The target is a SiaC family regulatory phosphoprotein domain-containing protein from a Bacteroidota bacterium.

Target sequence: MNVLKIDSTDDSPSIYLDAENLVFKIHGVSIPENANATFLPVIEWIDNYCNDIDTLKCEFFFQYLSSSTHTVLFHLLQKLEDLYKKGKNYSILWCYEKPDEDMLKTGINFSGILDIPFEFEPKD

Starting nanobody, numbered sequentially along the chain: QVQLQESGGGLVQPGGSLRLSCAASGSTFGIRVLGWYRQDPGKGRELVALILKPGIKHYAGSVKGRFTISRDNAKNTVYLEMSSLKPEDTAVYYCNAISKLNRYSAEEFWGQGTQVTVSS

Backbone model:
């Protein structure tokens, strides 16, 4: 399905992915019991649609990330990096709450490992 | 291993300008991110500016428009041009580098810091 829309819960983020409108947004708190299952629909959406998408700005805005989410998120970011390396105009917009220096540092650390370009946006 | 050495700190009046330099030496091949942080006594370090891949820069809101980060790849040196300095810019400024270690990890390096004091 070219649109994936999942509402947030107390322990999982909202997900809004739309292949036609070029939307990729994952926002919220991520402390799910099973991070792999929570993000599997995102990975499948990327596999099914991103080969046909030449430009995408992938937006992430987390208030909290569990260690298991960190691992799954890194794998997801590597899949986006692979598409970037094939020549696609892909980038990461890493949003963070202004006082959250730890979340900012998480994004900076990812950007130090990955070749896909990162931009950082503080939120009030 | 990467060694970072800052220079250019000092005492300056409000409205003044300074240029900080950070020379990187050692195993600099893997450096992917260079940046400047600053720290008040008793507080954590806060980001001032980053330079990522050529042409990608990020600034803290409090310094945007007043500070400029740049890099001279031939000298392995990163600069922070500070203008319109304010008393609240007073801090120890630290150079930071993130060097890619492998496909899954990176290593972080810090300089020893240089004091910037903005006072009449």
């Amino acid at each position: 399905m070219n649109v994936l829309k999942i509402d947030s819960t107390d322990d999982s983020p909202s997900i809004y992915l739309d292949a036609e409108n070029l939307v990729f947004k994952i926002h919220g708190v991520s402390i799910p019991e099973n991070a792999n299952a929570t993000f599997l629909p995102v990975i499948e959406w990327i596999d099914n649609y991103c080969n046909d998408i030449d430009t995408l700005k992938c937006e992430f805005f987390f208030q909290y990330l569990s260690s298991s989410t960190h691992t799954v998120l890194f794998h997801l970011l590597q899949k986006l990096e692979d598409l970037y390396k094939k020549g696609k105009n892909y980038s990461i917009l890493w949003c963070y709450e202004k006082p959250d220096e730890d979340m900012l540092k998480t994004g900076i650390n990812f950007s130090g490992i990955l070749d896909i370009p990162f931009e950082f946006e503080p939120k009030d | 291993q990467v060694q970072l050495q800052e220079s250019g700190g000092g005492l300056v009046q409000p409205g003044g300008s300074l240029r900080l330099s950070c020379a990187a030496s050692g195993s600099t091949f893997g450096i992917r991110v260079l940046g400047w942080y600053r720290q008040d006594p008793g507080k954590g370090r806060e980001l001032v500016a980053l330079i990522l891949k050529p042409g990608i820069k990020h600034y803290a809101g409090s310094v945007k428009g007043r500070f400029t980060i740049s890099r001279d790849n031939a000298k392995n040196t990163v600069y922070l041009e500070m203008s319109s300095l304010k008393p609240e810019d007073t801090a120890v400024y630290y150079c930071n580098a993130i060097s890619k270690l492998n496909r899954y990890s990176a290593e972080e390096f810090w300089g020893q810091g240089t004091q910037v004091t903005v006072s009449s």

All structures and binding outcomes described here are computed rather than measured.

In the first trial, grafting p.Arg32Lys/p.Pro54Asn onto the starting nanobody improves its predicted grip on the target. In CDR1, Lys32 keeps arginine's packing on target Gly112 and salt bridge to Asp115, and adds a hydrogen bond to the Leu114 backbone. In CDR2, Asn54 grazes target Pro117, where proline had no steady contact. Neither replacement is tested alone, so they share the credit and together form the new baseline.

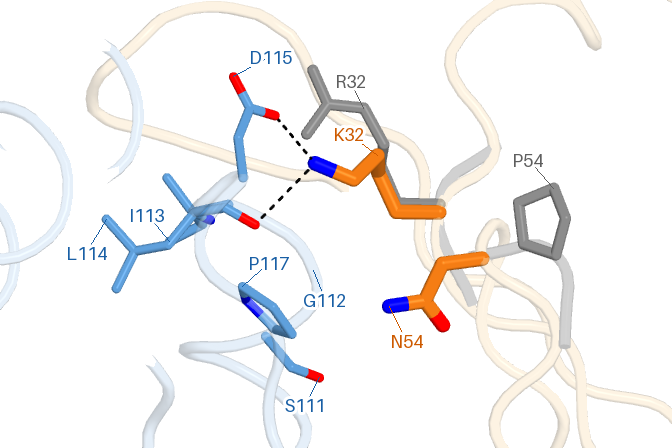
The p.Arg32Lys/p.Pro54Asn replacements near target Gly112, Leu114, Asp115 and Pro117, with old side chains gray, new ones orange and target residues blue. Dashes in these pictures mark polar contacts in a single prediction; a bond that most other predictions lack is treated as absent in the text.

According to the model, p.Val33Ile/p.Leu52Ile likely has little effect on binding. The larger Ile33 in CDR1 packs against target Ile108, Ser111 and Gly112, which valine only brushes. In CDR2, however, Ile52 trades leucine's packing on target Phe118 for glancing contacts. Gain and loss may cancel, and the baseline stands.

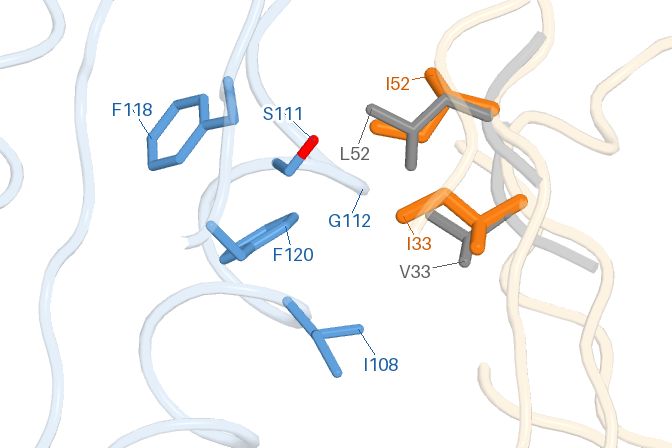
The p.Val33Ile/p.Leu52Ile replacements beside target Ile108, Ser111, Gly112, Phe118 and Phe120.

Against the target, p.Arg103Tyr makes for a much worse predicted binder. Arg103 in CDR3 forms salt bridges with Glu81 and Asp82 on a target helix, despite the like charge of nearby Lys85. Tyrosine packs on and hydrogen-bonds to target Gln78 but cannot pair charges. The lost salt bridges probably contribute, as may weakened links from binder Lys32 and Lys100 to the target's Leu114–Asp115 loop. Arginine stays.

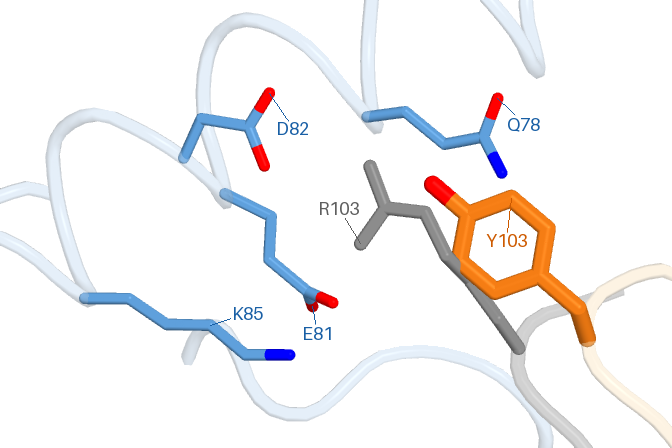
The p.Arg103Tyr replacement facing target Gln78, Glu81, Asp82 and Lys85.

The next trial, p.Ser99Leu, seems to help binding in the prediction. Neither serine nor leucine makes steady contact with the target from this CDR3 position, so the contacts do not explain the gain. An effect on the loop's own conformation is possible. Leu99 joins the baseline.

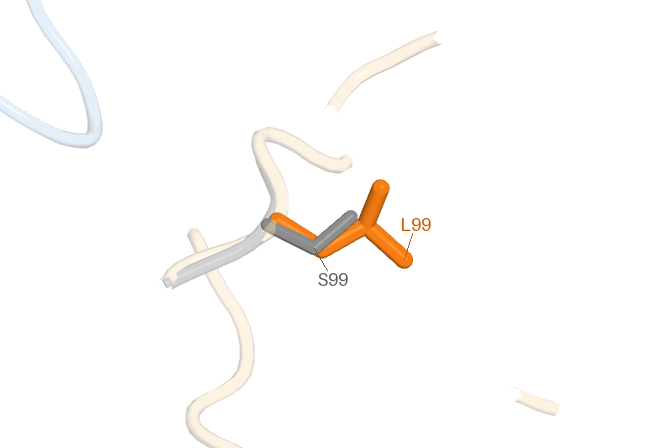
The p.Ser99Leu replacement, with no target residue close enough to be drawn.

With p.Val33Ile alone, predicted target engagement falls far below the baseline. Ile33 again packs on target Ser111 and Gly112, but binder Leu52 loses its packing on target Phe118, and binder Ile98 its packing on target Ile108. The extra methyl group may displace these neighbors. The earlier pair containing Ile33 was neutral, so its cost appears to depend on the surrounding residues. Valine is retained.

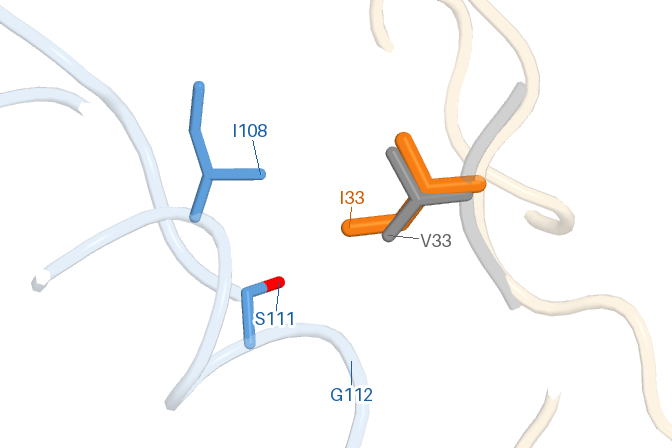
The p.Val33Ile replacement beside target Ile108, Ser111 and Gly112.

Introducing p.Arg103Gln into the baseline loosens its modelled grip. Glutamine is polar but uncharged, and it only skims target Phe74, Gln78 and Ile113. The salt bridges to Glu81 and Asp82 disappear, as does the packing of binder Tyr104 on target Gln78. As with tyrosine, hydrogen-bonding capacity seems a poor substitute for positive charge, and the replacement is dropped.

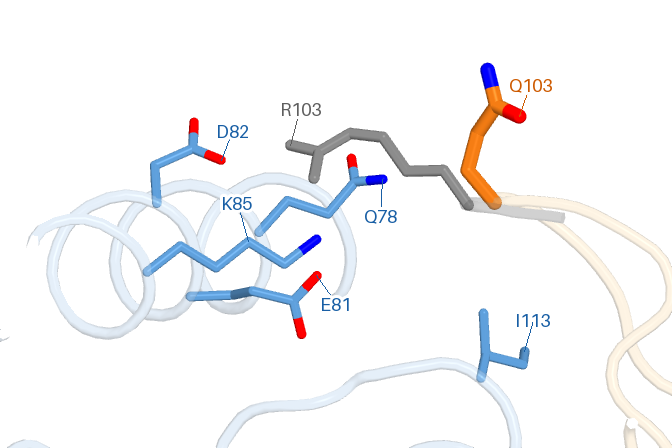
The p.Arg103Gln replacement near target Gln78, Glu81, Asp82 and Lys85.

The model indicates that p.Leu50Lys likely diminishes binding severely. Leu50 in CDR2 rests on target Ile108 and Phe120, spanning a helix and a strand. With lysine, no reliable bound arrangement emerges. Burying a charge against these nonpolar side chains would plausibly cost hydration with little in return. Leucine remains.

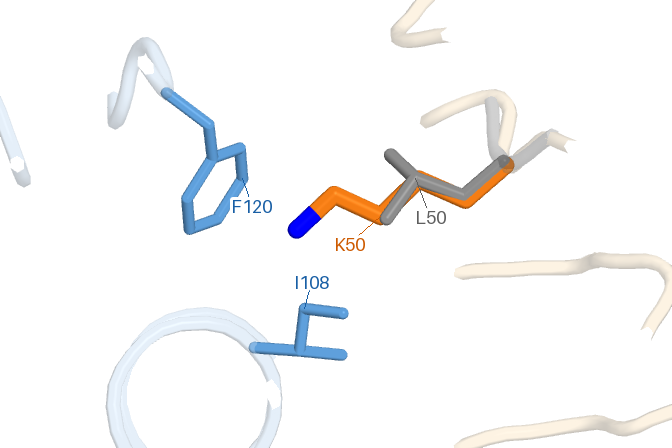
The p.Leu50Lys variant laid onto the baseline pose, beside target Ile108 and Phe120.

The pair p.Arg103Glu/p.Ser105Ala makes for a worse binder in the calculation. Glu103 finds a salt bridge with target Lys85, but gives up those to Glu81 and Asp82 and puts a negative charge near Glu81. Ala105, also in CDR3, touches target Ile113 as lightly as serine does. The charge reversal is the likelier cause, although this trial does not isolate it. Neither replacement is kept.

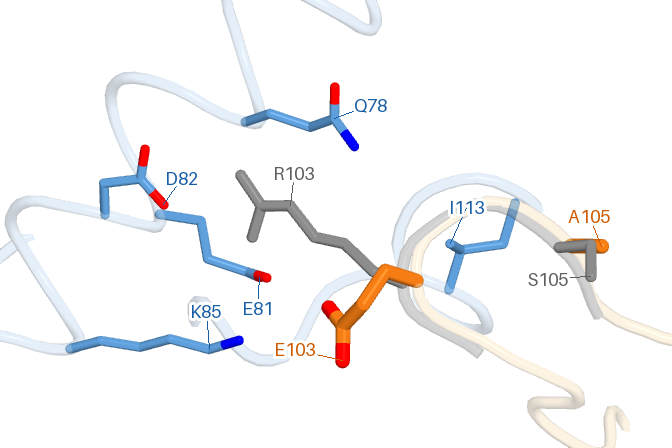
The p.Arg103Glu/p.Ser105Ala replacements near target Gln78, Glu81, Asp82, Lys85 and Ile113.

On modelling, p.Ile98Glu seems to hurt binding badly. Ile98 in CDR3 lies against Ile108 and Gly112 of a target helix, and the glutamate variant cannot be placed on the target with confidence. A carboxylate is probably ill suited to this close, nonpolar contact. The baseline is unchanged.

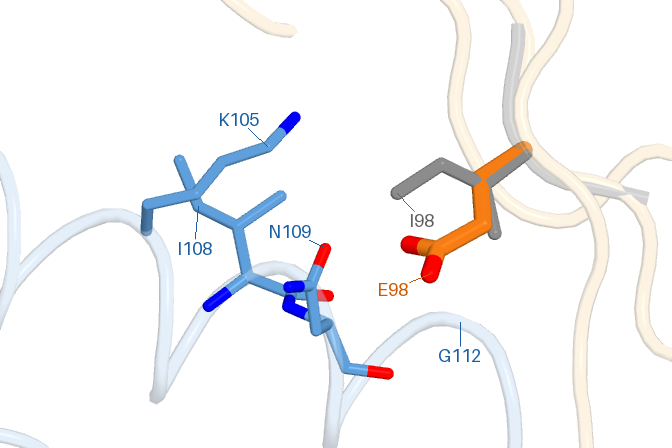
The p.Ile98Glu variant laid onto the baseline pose, near target Lys105, Ile108, Asn109 and Gly112.

The effect of p.Ile98Leu on predicted engagement is a large reduction. Leucine packs on the same target residues, Ile108 and Gly112, so the contacts offer no explanation. Taken with the glutamate trial, this suggests that hydrophobicity alone is insufficient and that isoleucine's branching near the backbone may matter. Ile98 stays.

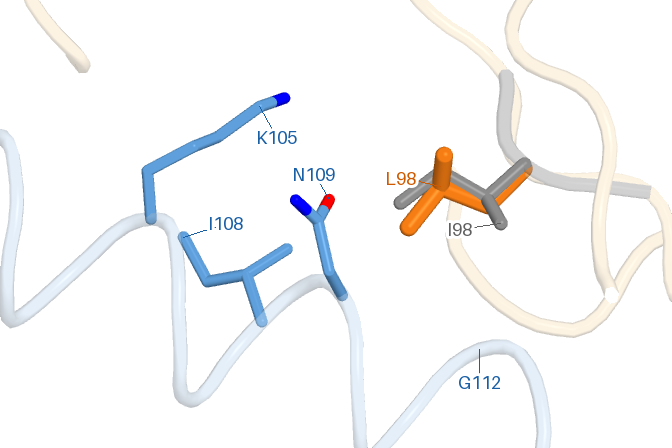
The p.Ile98Leu replacement near target Lys105, Ile108, Asn109 and Gly112.

Grafting p.Ala106Val onto the baseline greatly loosens its predicted grip. Alanine in CDR3 packs on target Ile113, and valine reaches Gly112 as well. Yet hydrogen bonds vanish elsewhere, from binder Lys32 to the target Leu114 backbone and from framework Tyr37 to target Lys105. The added bulk may shift the whole nanobody, outweighing the local gain. Alanine is retained.

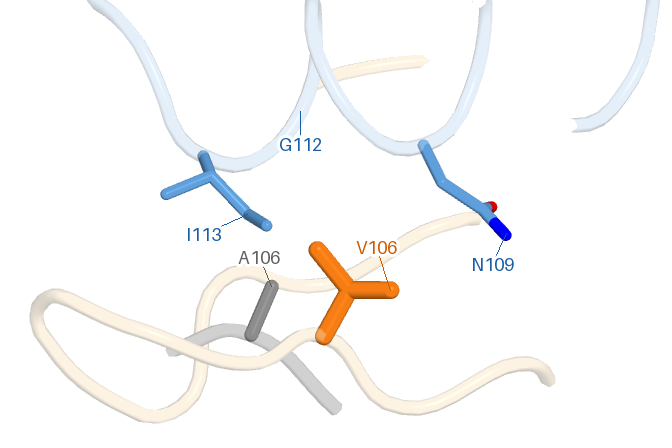
The p.Ala106Val replacement beside target Asn109, Gly112 and Ile113.

From the model, p.Leu52Gln likely enhances binding. Leucine packs on target Phe118, whereas glutamine hydrogen-bonds to that residue's backbone. An exposed backbone group on a strand can be a good partner for an amide side chain, and neither leucine nor the isoleucine tried earlier can supply such a bond. Gln52 enters the baseline.

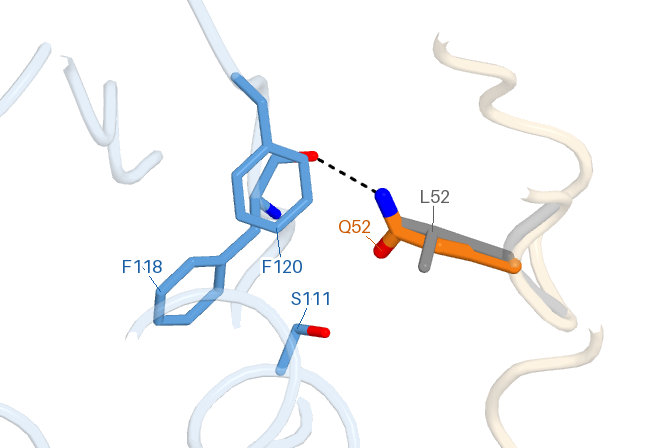
The p.Leu52Gln replacement near target Ser111, Phe118 and Phe120.

Against the target, p.Tyr104Arg makes for an essentially unchanged predicted binder. Tyr104 in CDR3 packs on target Gln78, while arginine packs on Phe74, and binder Arg103 loses its own packing on Gln78. One contact apparently compensates for the others, suggesting some latitude here. The baseline keeps tyrosine.

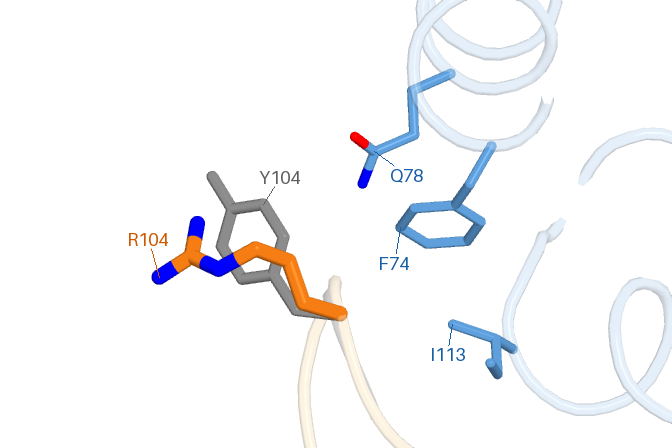
The p.Tyr104Arg replacement near target Phe74, Gln78 and Ile113.

In the prediction, p.His58Ile/p.Lys100Asn seems to hurt binding greatly. His58 in CDR2 packs on target Phe120 and hydrogen-bonds to its backbone and to Tyr96. Lys100 in CDR3 packs on target Ile113, bonds to its backbone and pairs with Asp115. Isoleucine lacks histidine's polar atoms, asparagine lacks lysine's reach and charge, and the variant finds no dependable pose. Either replacement could be responsible, and both are dropped.

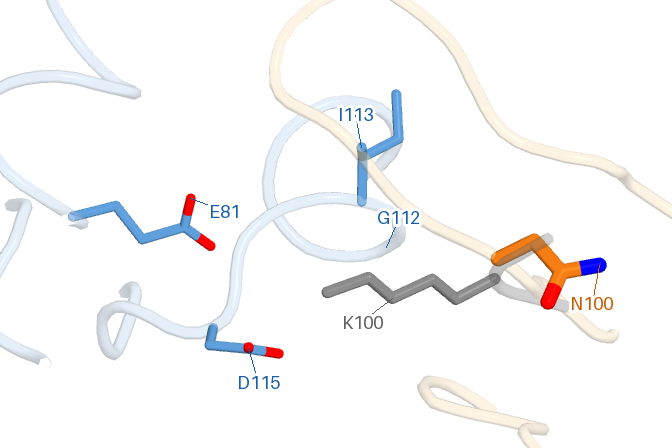
The p.Lys100Asn replacement, with the variant laid onto the baseline pose, near target Glu81, Gly112, Ile113 and Asp115.

With p.Tyr104Phe/p.Glu108Leu, computed engagement is much reduced. Phe104 only grazes the target where tyrosine packs on Gln78. Leu108 in CDR3 loses glutamate's salt bridge to target Lys105 and gains no steady contact. Framework contacts also go, from Tyr37 to target Lys105 and from Glu46 and Leu47 to target Glu101. Since position 104 tolerates arginine, the lost salt bridge is the stronger suspect, though it is not tested alone. The baseline stands.

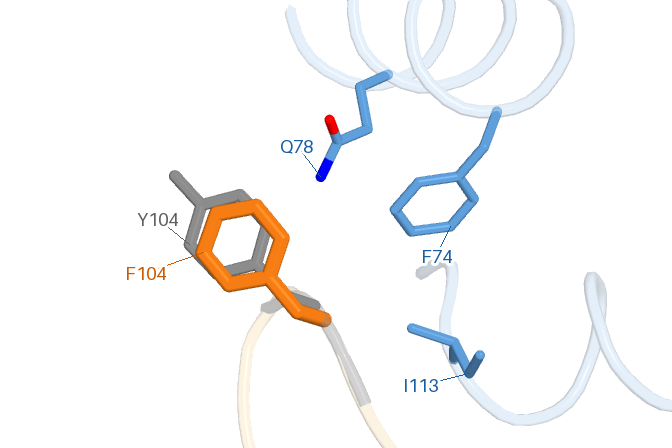
The p.Tyr104Phe replacement near target Phe74, Gln78 and Ile113.

The best design overall carries p.Arg32Lys/p.Leu52Gln/p.Pro54Asn/p.Ser99Leu. It is predicted to bind far better than the starting nanobody, with a confidently modelled interface.

Final sequence: QVQLQESGGGLVQPGGSLRLSCAASGSTFGIKVLGWYRQDPGKGRELVALIQKNGIKHYAGSVKGRFTISRDNAKNTVYLEMSSLKPEDTAVYYCNAILKLNRYSAEEFWGQGTQVTVSS

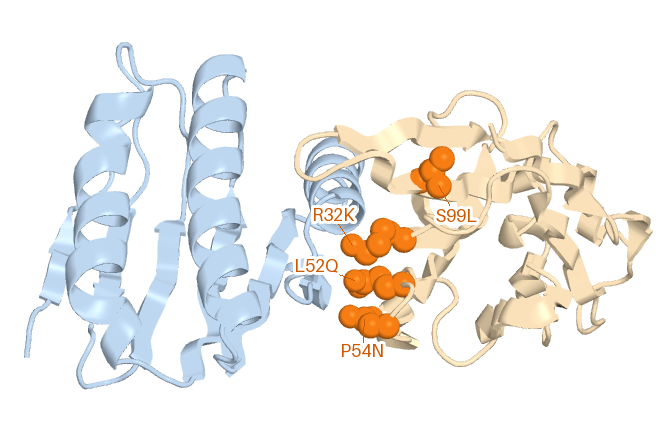
The whole final complex, with the target pale blue, the binder pale orange and side chains that differ from the start as orange spheres.

For this target, the predictions favor a closely fitted nonpolar center, with binder Leu47, Leu50 and Ile98 covering the surface formed by target Leu104, Ile108, Gly112 and Phe120. Around it they favor matched charges: binder Arg103 for target Glu81 and Asp82, Lys32 and Lys100 for Asp115, and probably Glu108 for Lys105, which also bonds to binder Tyr37. The target's Phe118 and Phe120 backbone suits hydrogen-bonding side chains such as binder Gln52 and His58. Binder Leu99 is favored without a steady target contact, and position 104 accepts tyrosine or arginine. The predictions argue against charge at binder positions 50 and 98, even a change of branching at 98, loss of the positive charge at 103, and extra bulk at 106 or, in some contexts, 33.